# A minibinder against a Streptomycetaceae transferase, mutation by mutation

The starting design was a 64-residue minibinder that lay against its target, a transferase from Streptomycetaceae, through a loop and two helices.

Target sequence: MLLRTVAAAKPGGVVAESGTGSGVGTAWLHSGLGVGARLVTVERDQELARRAAGVFAGDSRVSVLTGDWRLLEPHAPFDVFFCDGGGKRDDPGRVVELLAPGGILVLDDFTPSAEWPPRFDGEVDDLRLFYLTHPDLDATEVLTTPASSAIVAARRQAPR

Starting design: MRIRLDPSAPDFKEEARRAMREFYRRYGVPPAVIIAMALEEVEDPDLADEVTEVGKEFLEEARQ

Backbone model:
């Protein structure tokens, strides 16, 4: 799983997730989490957050926050940021700013496009284009299934 | 890939135990992932709490 691999590549790092949901992404990130790493995830829905916290209660490296995705900000910079909830669409520039130099951003749930610039629902997908052409990211899109893709991006380290 | 749970099973906790163990046997994914996938499939809050309870048992078994 992509998320497990990315988390494992950053032992000792701060791993962040916006949008815990039922905890599937959280669990994959957790499965790659290094001994000295931390995982911080945020979920707006109190019941979902409570349940996810229960699943991970035995692991002090995992924190489940209840609230808006911006509750992640005090924990930045992120060595891994899986932005699957708030932030991706509503403040994409801020999402990039929260990455550590060399930090990895993962954005899931895109429909693969055969065209450049990428399209969704017959229109240029400006959000996907924003990340794929961002001057501070080395970004690529990878298939996760035959019908879905993710963006994986590394924040460029300065100076280069 | 989805885990299937019958919400009308006579013993829902045993249904959840069976489904999680079978899914783990079949796919070999981390137990916490299986628990989270099961929580995705359940809308009734009471059944979701039962999934969580069974999930904690399952995590403990996997640790041994």
């Amino acid at each position: 799983m992509l998320l497990r691999t990315v988390a494992a590549a950053k032992p000792g790092g701060v791993v962040a997730e916006s949008g815990t949901g039922s905890g599937v992404g959280t669990a994959w990130l957790h499965s790659g989490l290094g001994v000295g790493a931390r995982l911080v995830t945020v979920e707006r829905d109190q019941e979902l957050a409570r349940r996810a916290a229960g699943v991970f209660a035995g692991d002090s490296r995992v924190s489940v926050l209840t609230g808006d995705w911006r509750l992640l900000e005090p924990h930045a910079p992120f060595d891994v940021f899986f932005c699957d909830g708030g932030g991706k669409r509503d403040d994409p520039g801020r999402v990039v700013e929260l990455l550590a130099p060399g930090g990895i951003l993962v954005l899931d749930d895109f429909t693969p496009s055969a065209e450049w610039p990428p399209r969704f629902d017959g229109e240029v997908d400006d959000l996907r284009l924003f990340y794929l052409t961002h001057p501070d990211l080395d970004a690529t899109e990878v298939l996760t299934t035959p019908a879905s893709s993710a963006i994986v991006a590394a924040r460029r380290q300065a100076p280069r | 890939m989805r885990i299937r749970l019958d919400p009308s099973a006579p013993d829902f906790k045993e249904e959840a135990r069976r489904a999680m163990r079978e899914f783990y046997r079949r796919y070999g994914v981390p137990p916490a992932v299986i628990i989270a996938m099961a929580l995705e499939e359940v809308e009734d809050p009471d059944l979701a709490d039962e999934v969580t309870e069974v999930g904690k048992e399952f995590l403990e078994e996997a640790r041994q």

The binder's loop residues Val29 and Pro30 rested on target Trp28. Its second helix ran across target Ser22, Gly23, Val24 and Ala27, while its third faced target Arg50, Arg51, Gly54 and Val55. All structures and effects on binding described here were computational predictions, not measurements.

## The second helix and target Arg51

Changing binder glutamate 40 to proline was flagged for a possible large loss of affinity against the starting design. Glu40 had touched target Ser22 and Val24, whereas proline kept only Ser22. Proline lacks the backbone amide hydrogen that helices rely on, so it may have distorted the second helix.

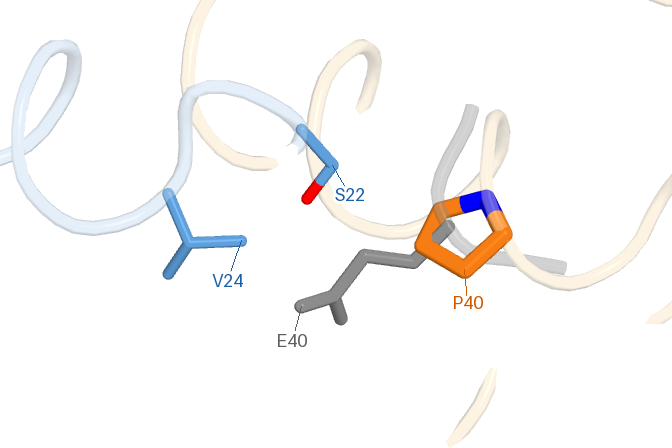
Glutamate 40 to proline beside target Ser22 and Val24, with the old side chain gray, the new one orange and target residues blue. These views use one predicted model apiece and draw its polar contacts as dashes; the text goes by what most predictions agree on, which may be fewer bonds.

For leucine 39 to methionine, predicted affinity came out about flat. Methionine preserved the contact with target Arg51 and also reached Ser22, but this exchange of similar nonpolar side chains was not kept.

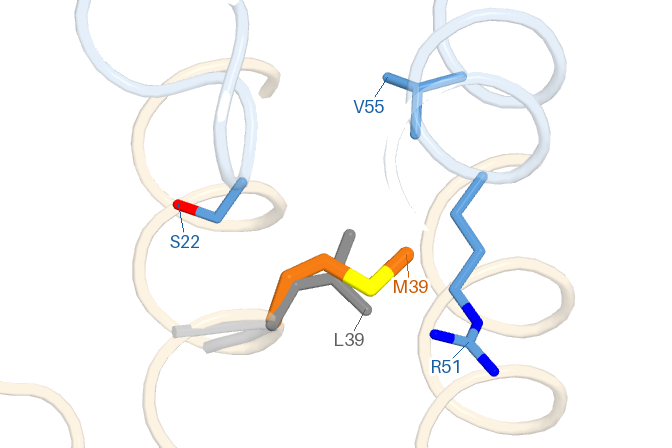
Leucine 39 to methionine, with target Ser22, Arg51 and Val55.

When the binder carried valine 29 to phenylalanine, alanine 36 to serine and alanine 48 to glutamate together, its affinity was predicted to fall sharply. Phe29 still lay on target Trp28, Ser36 hydrogen-bonded to the backbone of target Gly23 in place of the bond to Ser22, and Glu48 formed a salt bridge with target Arg51. However, binder Leu39 and Pro45 let go of that arginine. This mutant alone could not show which mutation was responsible.

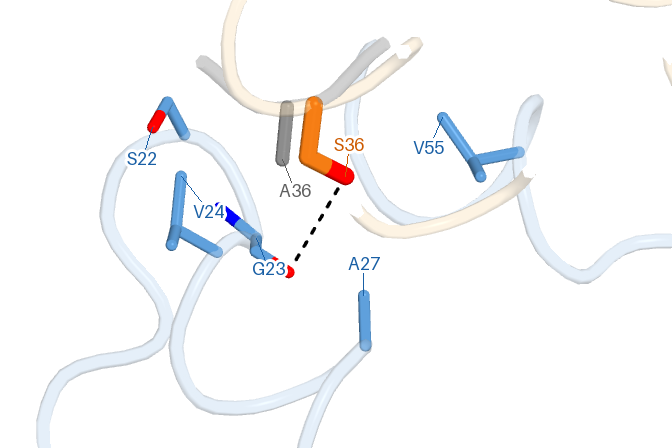
Alanine 36 to serine, with target Ser22, Gly23 and Val24.

Given leucine 39 to arginine, the model expected greatly diminished binding. The new side chain still lay against target Arg51, but now brought positive charges together. Since uncharged methionine had been tolerated, repulsion was the likely cause.

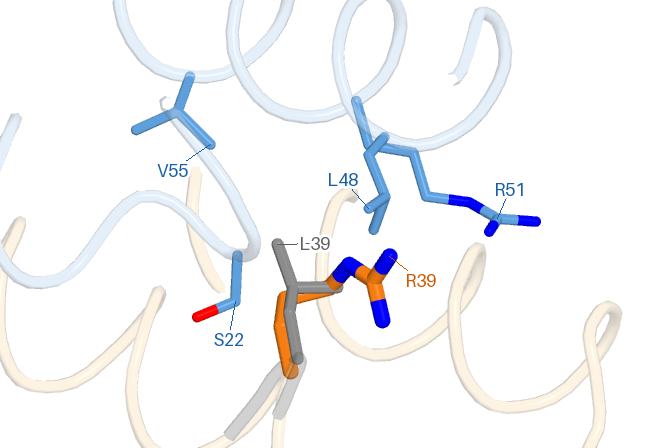
Leucine 39 to arginine, with target Ser22, Leu48, Arg51 and Val55.

Alanine 48 to glutamate, on its own, drew a flag for a large predicted loss of affinity. Glutamate added a salt bridge to alanine's packing on target Arg51, but also approached the negatively charged target Glu47, and binder Pro45 lost its backbone hydrogen bond to Arg51. The salt bridge apparently could not repay those costs.

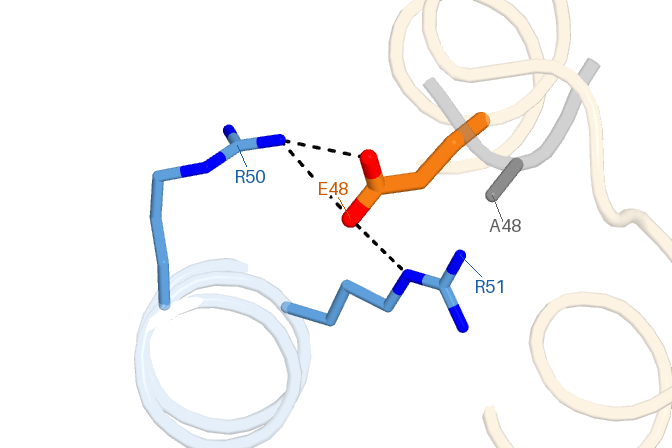
Alanine 48 to glutamate, with target Arg50 and Arg51.

For alanine 48 to arginine, computed affinity went down. Arg48 set its positive charge beside target Arg51, which lost contact with binder Leu39. With long side chains of either charge faring worse, this spot seemed to suit small, neutral alanine.

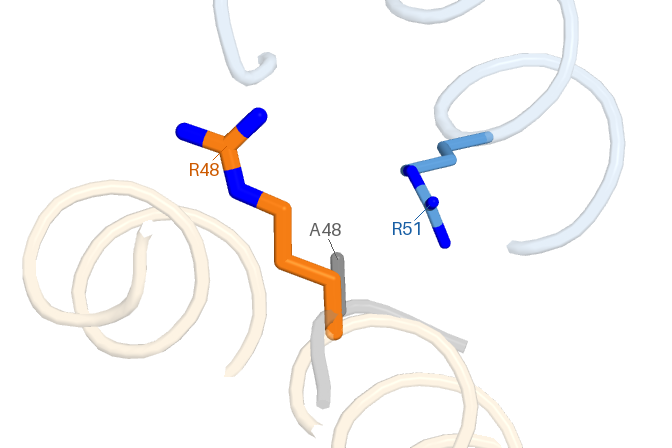
Alanine 48 to arginine, with target Arg51.

## Around target Val55 and Gly23

When the binder carried isoleucine 35 to glutamine, its affinity was predicted to fall. Glutamine pressed on target Val55, which isoleucine had only grazed, but binder Ala32 lost target Phe56, and backbone bonding to target Arg51 shifted from binder Pro45 to Val42 and Glu43. A polar amide may have been a poor partner for nonpolar valine.

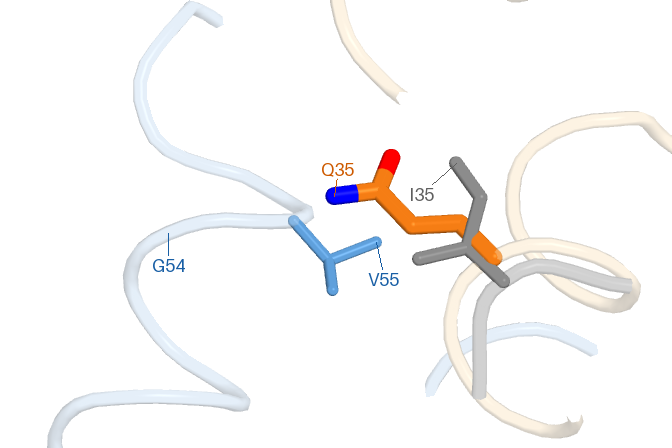
Isoleucine 35 to glutamine, with target Gly54 and Val55.

Given binder valine 51 to isoleucine, the model expected essentially unaltered binding. Neither side chain made lasting contact with the target. Some contacts elsewhere disappeared, including the salt bridge from binder Asp49 to target Arg51, without evident cost.

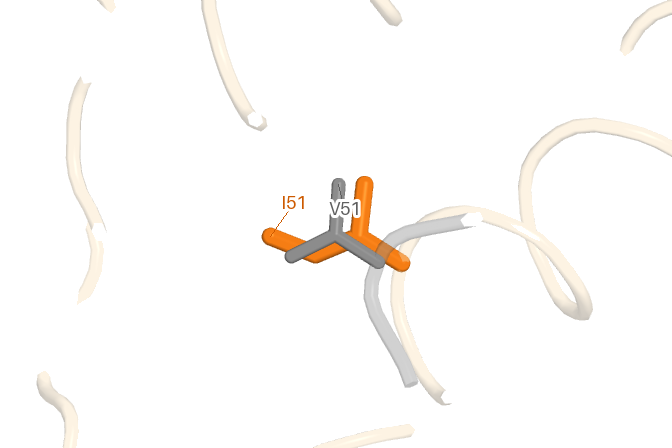
Valine 51 to isoleucine, with no target residue near enough to draw.

Alanine 36 to arginine was flagged for a steep drop in predicted affinity. Alanine had nestled against target Gly23 and Val24, with a backbone hydrogen bond to Ser22. The mutant could not be placed reliably on the target, so its contacts were unknown, but arginine was probably too large for the space.

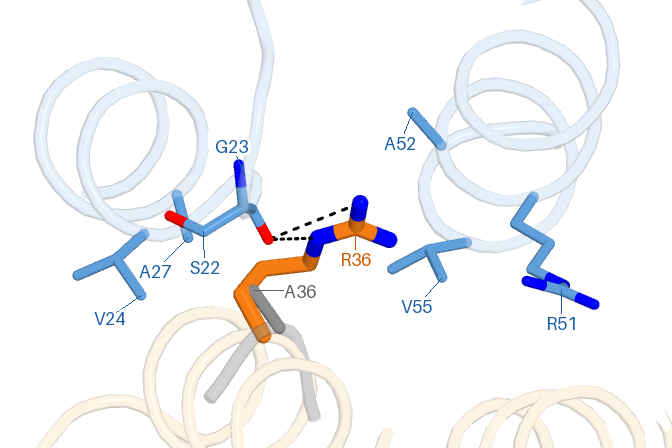
Alanine 36 to arginine, with target Ser22, Gly23, Val24 and Ala27.

For alanine 32 to leucine, predicted affinity went up, and this mutant replaced the starting design as the running best. Alanine had touched only target Phe56, whereas leucine also reached His30 and Val55. Fuller nonpolar packing plausibly outweighed the links lost elsewhere, to target Val24 and Arg51.

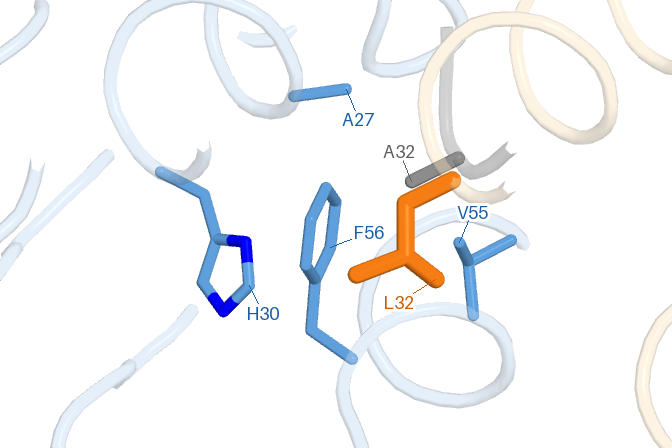
Alanine 32 to leucine, with target Ala27, His30, Val55 and Phe56.

## Target Trp28 and Val24

When the new running best carried proline 30 to phenylalanine, its affinity was predicted to fall steeply. Proline had rested on target Trp28 and Ser31, and the mutant gave no trustworthy bound arrangement. The loop may have needed proline's rigidity or compact shape.

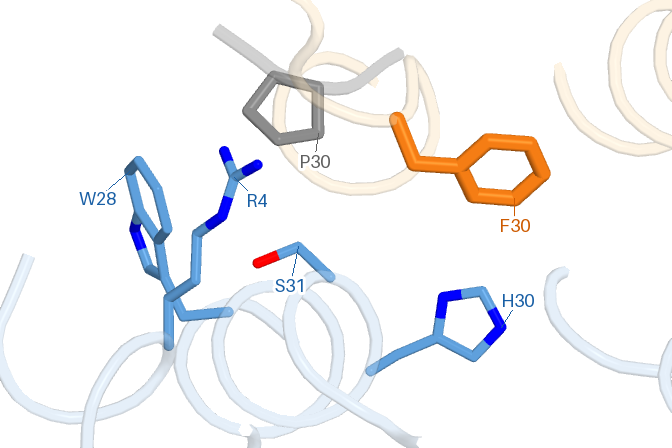
Proline 30 to phenylalanine, with target Arg4, Trp28, His30 and Ser31.

Given methionine 37 to glutamine, the model expected much the same binding. Both side chains lay on target Val24, suggesting that this contact did not require a wholly nonpolar residue. Binder Asp49 meanwhile switched its salt bridge from target Arg50 to Arg51.

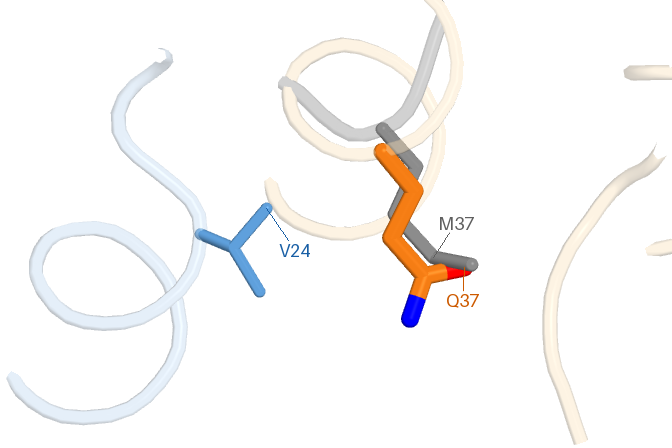
Methionine 37 to glutamine, with target Val24.

## Between the second and third helices

Proline 45 to phenylalanine was flagged as making little difference to predicted affinity. The aromatic ring settled on target Glu47 and Arg51, which proline had only brushed, but the added contact brought no clear benefit, and proline stayed.

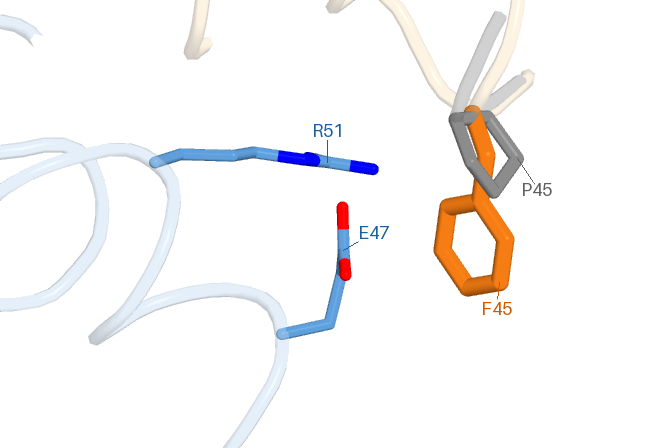
Proline 45 to phenylalanine, with target Glu47 and Arg51.

For proline 7 to threonine, glutamate 40 to glutamine and glutamate 43 to aspartate together, computed affinity rose, and all three joined Leu32 in the running best. Position 7 had no stable target contact before or after, and Gln40 kept glutamate's contact with target Ser22. Asp43 made a backbone hydrogen bond to target Arg51, which Glu43 had scarcely reached, and binder Ala36 regained its bond to Ser22. Those bonds may have helped, but no single mutation could be credited.

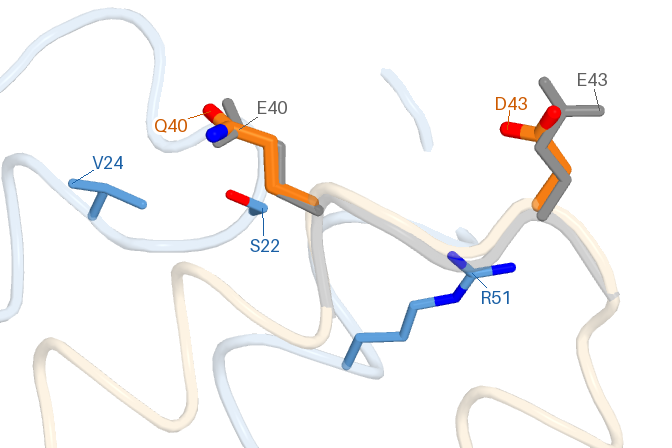
Glutamate 40 to glutamine and glutamate 43 to aspartate, with target Ser22, Val24 and Arg51.

## The target stretch from Ser22 to Trp28

When the binder carried alanine 36 to leucine, glutamine 40 to methionine and proline 45 to phenylalanine, its affinity was predicted to fall far below that of the running best. Leu36 reached target Val55 and Phe56 but lost the backbone bond to Ser22. Met40 added target Val24 and Phe45 leaned on target Glu47, while binder Asp43 and Ala48 parted from target Arg51. Crowding at position 36 was a plausible cause, though leucine was never tried alone.

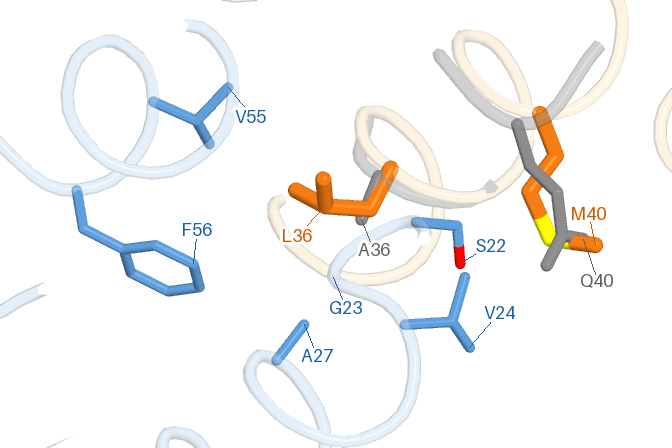
Alanine 36 to leucine and glutamine 40 to methionine, with target Ser22, Gly23, Val24, Val55 and Phe56.

Given valine 29 to isoleucine, the model expected binding to hold steady. Both branched, nonpolar side chains sat against target Trp28, and the extra carbon found no new partner. Valine was retained.

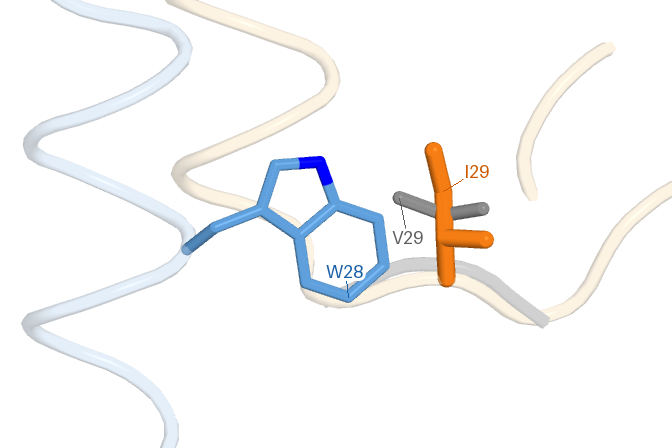
Valine 29 to isoleucine, with target Trp28.

Alanine 36 to serine, now alone, was flagged as roughly neutral for predicted affinity and was not kept. Serine preserved alanine's contacts and added a hydrogen bond to the backbone of target Gly23. Its tolerance suggested that small size mattered here more than polarity.

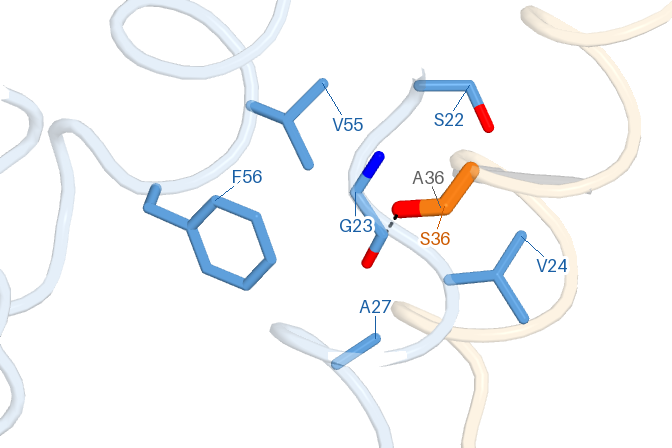
Alanine 36 to serine, with target Ser22, Gly23, Val24 and Ala27.

## The third helix and target Gly54

For threonine 52 to leucine, predicted affinity went up, and the mutant became the running best. Threonine had made no consistent contact with the target, whereas leucine covered target Gly54 and Val55, and binder Leu32 renewed its contact with Val55. Glycine leaves a helix surface open, and the longer nonpolar side chain probably filled that space.

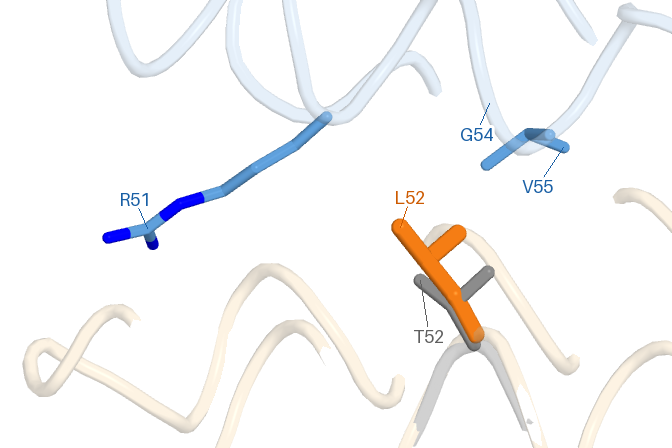
Threonine 52 to leucine, with target Arg51, Gly54 and Val55.

## The whole interface

The best design overall carried proline 7 to threonine, alanine 32 to leucine, glutamate 40 to glutamine, glutamate 43 to aspartate and threonine 52 to leucine. Its predicted binding was far better than that of the starting design, and its interface was modelled with confidence.

Final design: MRIRLDTSAPDFKEEARRAMREFYRRYGVPPLVIIAMALQEVDDPDLADEVLEVGKEFLEEARQ

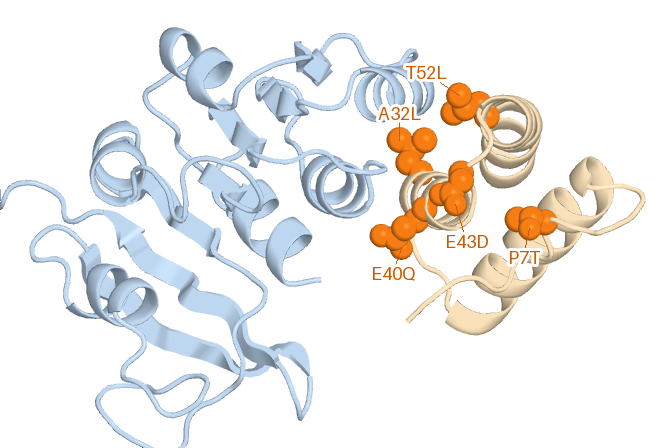
The final complex, with the target pale blue, the binder pale orange and side chains that differ from the start as orange spheres.

The predictions favored leucine at binder positions 32 and 52, packing around target Gly54, Val55 and Phe56. They favored a small residue at 36 against target Gly23, and proline at 30 with valine or isoleucine at 29 against target Trp28. Target Arg51 was best met by uncharged side chains, leucine or methionine at 39 and alanine at 48, alongside backbone hydrogen bonds from binder positions 42 and 43.

They disfavored proline at 40, phenylalanine at 30, glutamine at 35, bulk at 36, arginine at 39 and a long charged side chain at 48, even one that offered a salt bridge.